Minibinder changes against a SUI1 homolog

The site posed a problem of mixed chemistry: a binder had to cover exposed hydrophobic side chains on a β-sheet while accommodating the lysines and arginines around them. The target was the protein translation factor SUI1 homolog from Nitrososphaeria, possibly a single domain of it, and the binder had 94 residues. All structures and binding changes came from a computational model judging predicted interfaces, and none was measured.

Target sequence: MLKRLDEDDVKITVQLDVIKRGKRVTTIKGFTNEEQIASTAHELKKSIGTGGTYKNGIIVLQGDHRSKVTDFLLSKGFDKDAIEVI

Starting binder: SSKEEVKEEAKELLRKIVEERGDNTEISKMAVDEFEEMADAAVNNGVPPSFLEDYDPDFLDDFMSLFRFVFSDDGEDDEEVDELLSLLEFLFRN

In silico complex, binder last:
């Protein structure tokens, strides 16, 4: 039961996905706690003012919001090295 | 029941929209799966499609906005997408 103390490979991936017709969404992956996913999705949608959803540990936001998401995660105390922006 | 019939109508229209406009991206597939889960939950007497609804009171409207963004053709009017989302909203709020 010790894996929790040394999980330094937890990484949040903030990614731009381009779908048909050049439309852009931002996906956020890597959360392992469902309550954290829900609160993060809620705060991001409210802060950015965009549509979105979350399912199976993935948050999806309409538009390219990688910078705002990254700033949000840093403000929540995530280490810069734990955030990968693609 | 009439909700069950509306759900099946919605799923048939969803399949048509996916066939016409699907792009096989993870995002499009996720939106389709979420739509189907929401429709099923609404008919089965309201297990919210996400256990997280208590944290996000606007999740239906936000999801519908994302779905339009992903599946609507360029611009504003998309009768098929609007009809589909109206069916989902009916299921959720009736």

Each mutant was built on and compared with the best design so far, called the reference. All changes were in the binder.

The changes p.Asp33Arg + p.Phe69Trp were predicted to strongly disfavor binding. Binder Asp33 had rested against target Lys55, and Phe69 against target Lys23, Arg24, Val25 and Gln62. The mutant could not be placed reliably. Charge repulsion at Lys55 or an oversized ring could have been responsible.

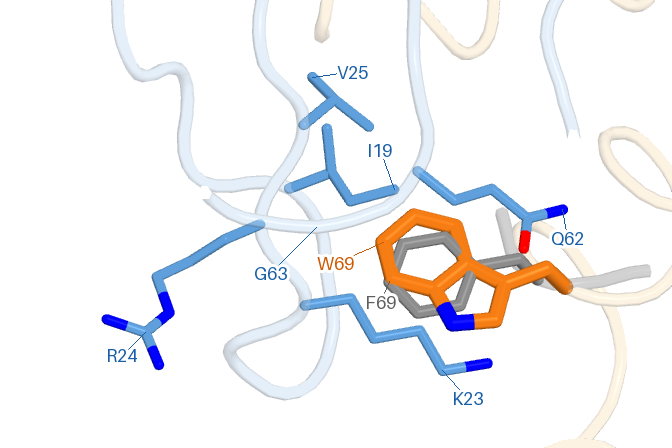
The change p.Phe69Trp near target Lys23, Arg24, Val25 and Gln62, with the old side chain gray, the new one orange and target residues blue. Throughout, dashed lines are the polar contacts of just the one model drawn; the text goes by what most predictions agree on, which may be fewer bonds.

Predicted affinity after p.Glu26Trp was essentially unchanged. The binder traded a salt bridge to target Lys29 for packing against target Thr27, Ile58 and Val60, while its Met30 lost touch with Ile58. Gains and losses apparently cancelled, and the reference stayed.

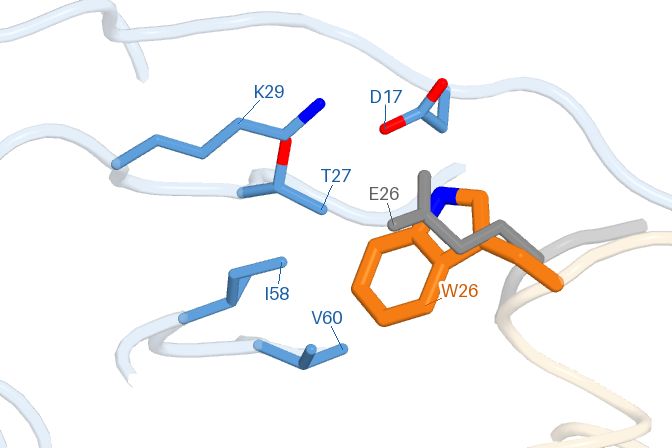
The change p.Glu26Trp near target Thr27, Lys29, Ile58 and Val60.

One would expect p.Ile27Asn to bind far more weakly than the reference. Ile27, in the binder's second helix, had covered target Ile19, Val25, Thr27 and Val60. No dependable complex emerged, probably because an amide is costly to bury against this largely nonpolar patch.

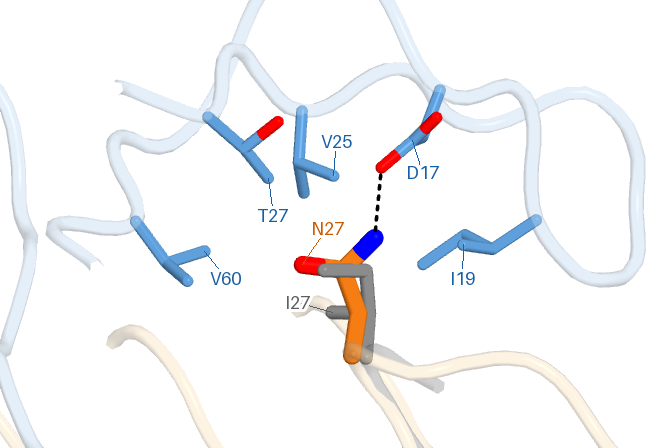
The change p.Ile27Asn near target Ile19, Val25, Thr27 and Val60.

In the modelled complex, p.Asp33Ser + p.Val70Asp reduced affinity severely. Binder Asp33 had touched target Lys55 and binder Val70 target Ile19, but the mutant's position was uncertain. A carboxylate beside isoleucine was a plausible cause, though the serine could also have contributed.

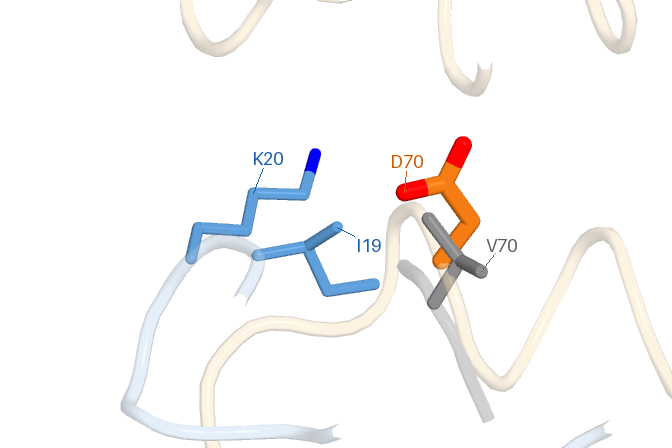
The change p.Val70Asp near target Ile19 and Lys20.

For p.Glu37Asp + p.Val70Leu, the model expected binding to rise. Binder Asp37 kept the salt bridge to target Lys55 and Leu70 still met target Ile19, while binder Met30 lost contact with target Ile58. Both changes preserved the local chemistry, and the contacts did not explain the gain. This mutant became the reference.

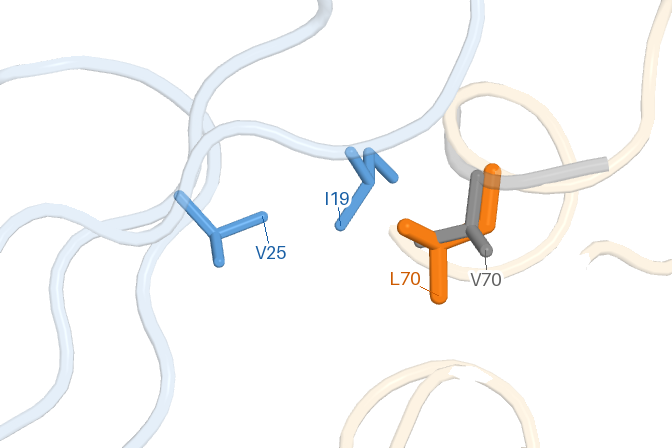
The change p.Val70Leu near target Ile19 and Val25.

The pair p.Leu70His + p.Asp74Glu was computed to disfavor binding heavily. Binder Leu70 had lain against target Ile19, and Asp74 had paired with target Lys23. No trustworthy arrangement was found. Since glutamate retained the charge, the polar histidine seemed the likelier culprit, although it was not tested alone.

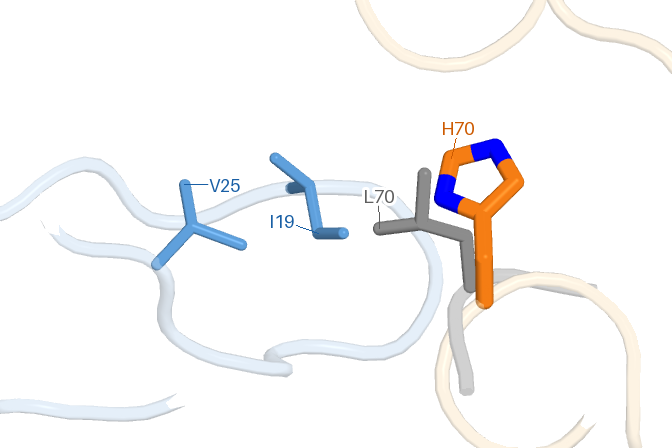
The change p.Leu70His near target Ile19 and Val25.

Modelled affinity after p.Phe63Gln was reduced. Binder Phe63 had only grazed target Gly52 and Thr53, and glutamine added a hydrogen bond to Thr53. However, binder Asp56 left target His42, and binder Asp62 lost its packing on target Lys45 and its backbone hydrogen bond to Gly52. The ring may have held this stretch of the binder in place.

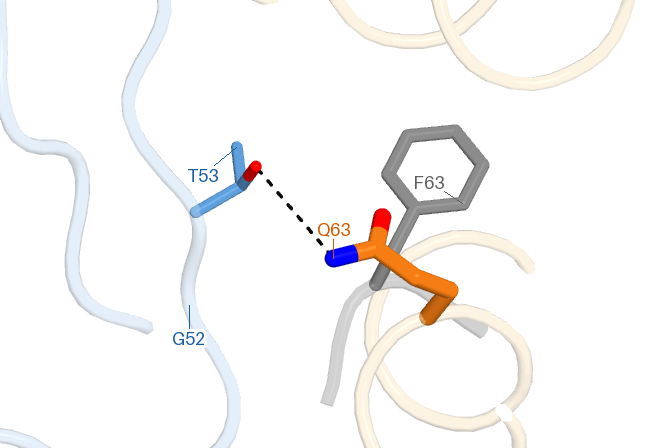
The change p.Phe63Gln near target Gly52 and Thr53.

The p.Leu66Asp mutant would be expected to bind much more weakly. Leu66, in the binder's third helix, had nestled among target Gly52, Thr53, Val60 and Gln62. Aspartate yielded no reliable complex, presumably because it removed hydrophobic bulk and put a charge where water could scarcely reach.

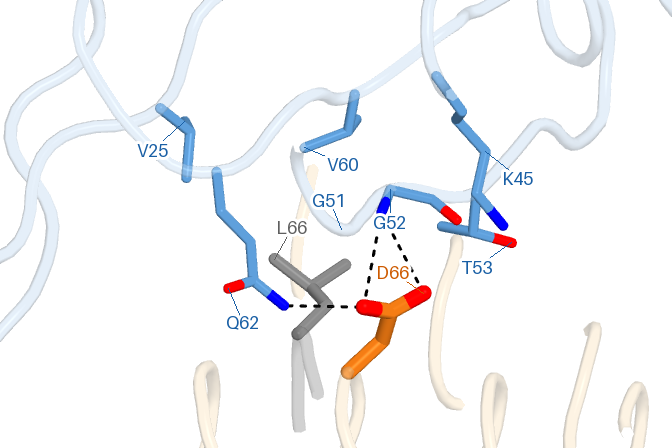
The change p.Leu66Asp near target Gly52, Thr53, Val60 and Gln62.

Together, p.Phe63Met + p.Ser72Asn were strongly affinity-reducing in the prediction. Binder Asn72 kept the backbone hydrogen bond to target Lys23, but Met63 made no lasting target contact. Binder Met30 regained target Ile58, while binder Glu34 lost its salt bridge to target Lys55, and Asp56 and Asp62 lost packing on target His42 and Lys45. The latter losses echoed the glutamine mutant, again suggesting a supporting role for Phe63.

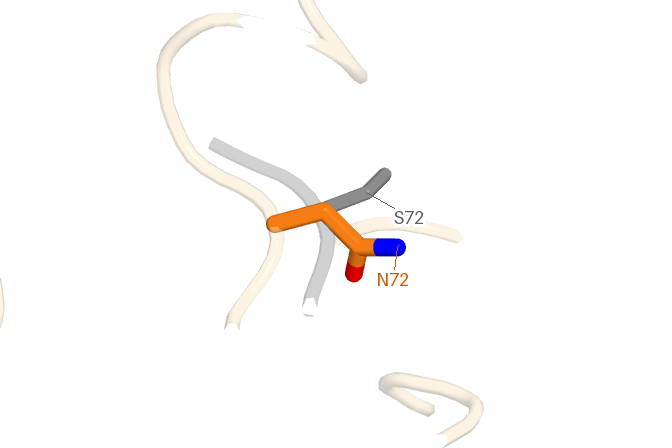
The change p.Ser72Asn, with no target residue close enough to be drawn.

For p.Met30Leu, the model expected binding to strengthen. Binder Met30 had touched target Lys55 and Val60. Leucine kept both and reached target Ile58, which binder Glu26 now also contacted. The branched, less flexible side chain probably fitted this patch more snugly. The change was carried into the new reference.

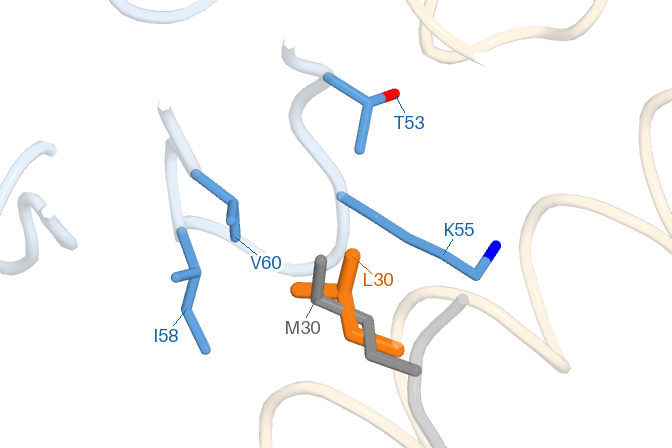
The change p.Met30Leu near target Lys55, Ile58 and Val60.

The changes p.Thr25Lys + p.Phe71Lys were predicted to work strongly against binding. Neither binder residue had held a consistent target contact, and the mutant could not be placed with confidence, so contacts offered no explanation. Added positive charge near a basic surface, or disturbed packing within the binder, might have mattered.

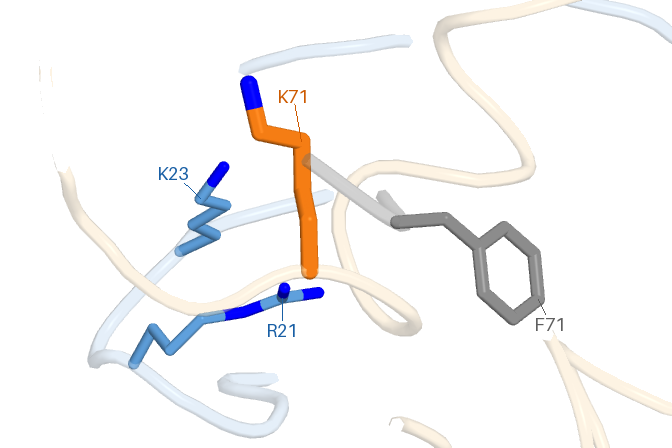
The change p.Phe71Lys near target Arg21 and Lys23, with the mutant laid onto the earlier design's pose.

Computed affinity after p.Ile27Leu + p.Phe63Met was greatly reduced. In the reference, binder Ile27 met target Asp17, Val25 and Thr27, and Phe63 met target Thr53. The mutant's placement was unreliable. Both replacements were hydrophobic, suggesting that shape mattered at one or both positions.

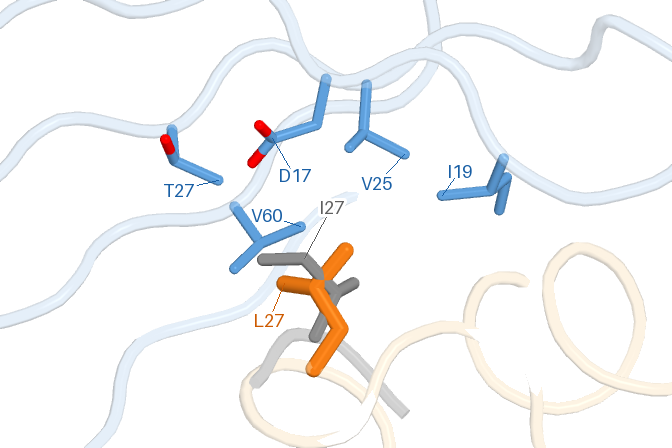
The change p.Ile27Leu near target Asp17, Val25 and Thr27.

One would expect p.Asp54Lys + p.Phe69Tyr to bind more tightly. Binder Asp54 had made no stable contact, whereas lysine lay against target Tyr54 and hydrogen-bonded to its backbone. Binder Tyr69 kept the contacts with target Lys23, Arg24 and Gln62, lost Val25 and added a hydrogen bond to the Arg24 backbone. Binder Glu26 and Ser50 left target Ile58 and Tyr54, respectively. Either new hydrogen bond could have helped, and both changes entered the reference.

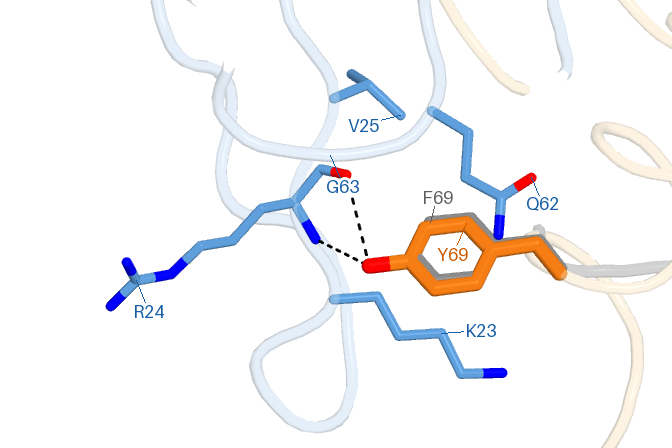
The change p.Phe69Tyr near target Lys23, Arg24, Val25 and Gln62.

In the model, p.Asp62Gly + p.Asp74Pro was roughly affinity-neutral. The binder lost salt bridges to target Lys45 and Lys23 and packing on Lys45 and Arg21, but Gly62 kept the backbone bond to target Gly52. Binder Phe63 and Leu70 gained backbone hydrogen bonds to target Gly52 and Lys23, and binder Asp23 touched target Lys20, perhaps compensating. The reference was retained.

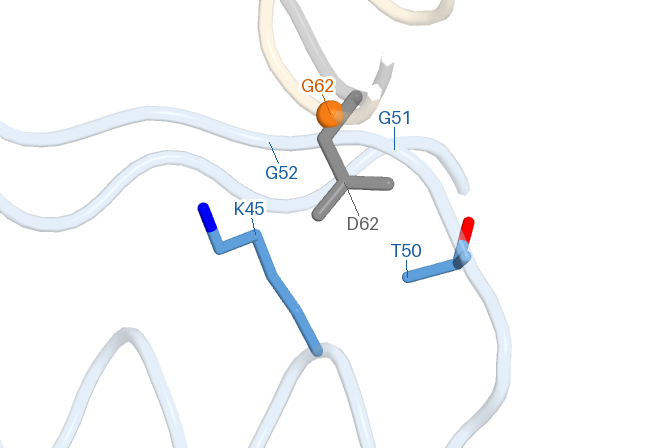
The change p.Asp62Gly near target Lys45 and Gly52.

For p.Ile27Thr + p.Phe63Tyr, the model expected binding to fall. Binder Tyr63 still met target Thr53, but the smaller threonine at position 27 reached only target Val25, losing target Thr27 and Val60. Binder Glu26 also came near the like-charged target Asp17. Poorer hydrophobic coverage was a plausible cause, though neither change was isolated.

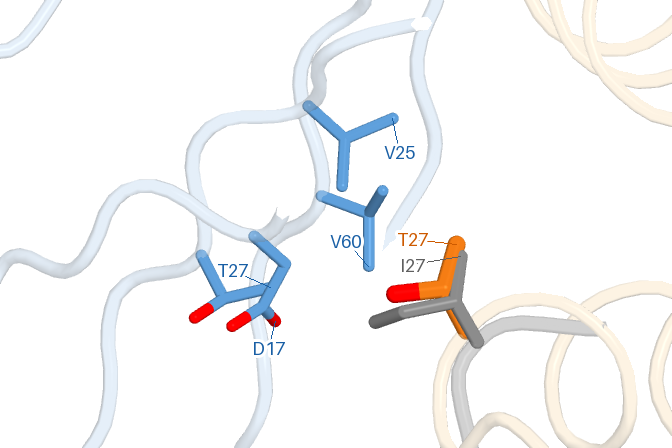
The change p.Ile27Thr near target Val25, Thr27 and Val60.

The change p.Glu34Leu was predicted to disfavor binding sharply. Binder Glu34 had only brushed target Thr53, Tyr54 and Lys55, whereas leucine packed against Thr53 and Lys55. New contacts formed with target Lys20 and Ala38, but binder Lys54 let go of target Tyr54, and binder Asp62 lost its backbone bond to target Gly52. The added packing seemingly came at the expense of better interactions.

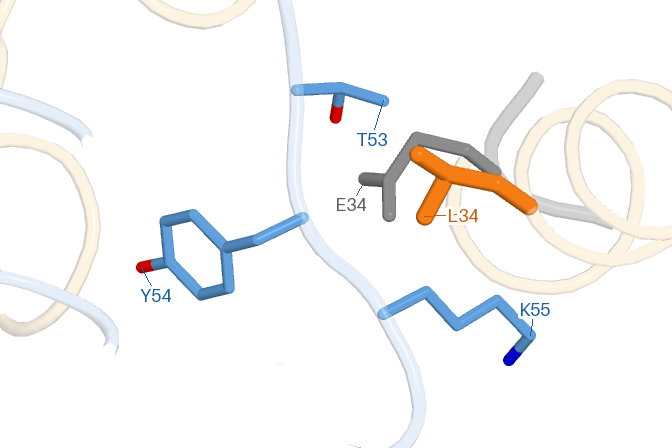
The change p.Glu34Leu near target Thr53, Tyr54 and Lys55.

Predicted affinity after p.Glu34Asn was lower. Asparagine hydrogen-bonded to target Thr53 and touched target Lys55, and binder Asp56 paired with target Lys45. Yet binder Lys54 again lost target Tyr54, and binder Asp74 lost its salt bridge to target Lys23. Both uncharged replacements thus suggested that Glu34 helped through its charge, perhaps by attracting target Lys55 or positioning binder Lys54.

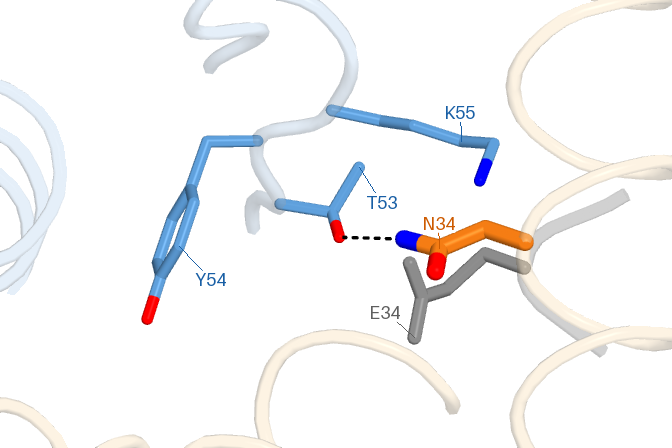
The change p.Glu34Asn near target Thr53, Tyr54 and Lys55.

The best design overall carried p.Met30Leu + p.Glu37Asp + p.Asp54Lys + p.Phe69Tyr + p.Val70Leu. Its interface was modelled with confidence, and its predicted binding was far better than that of the start.

Final binder: SSKEEVKEEAKELLRKIVEERGDNTEISKLAVDEFEDMADAAVNNGVPPSFLEKYDPDFLDDFMSLFRYLFSDDGEDDEEVDELLSLLEFLFRN

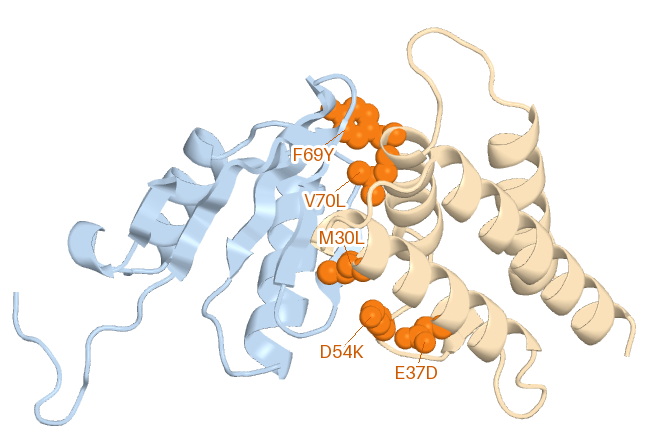
The final complex, with the target pale blue, the binder pale orange and side chains that differ from the start as orange spheres.

Overall, the predictions favored branched hydrophobic side chains over the target's sheet: binder Ile27 on target Val25, Thr27 and Val60, Leu30 on Ile58 and Val60, Leu66 between Gly52 and Gln62, and Leu70 on Ile19. Around this core they favored binder Asp33, Glu34 and Asp37 near target Lys55, Phe63 beside target Thr53, and the jointly introduced Lys54 and Tyr69, which reached the backbone of target Tyr54 and Arg24. Salt bridges from binder positions 26, 62 and 74 appeared replaceable when other contacts formed. The predictions argued against polar or charged residues at binder positions 27, 66 and 70, and against giving up Phe63 or the charge at position 34, even for a new local contact.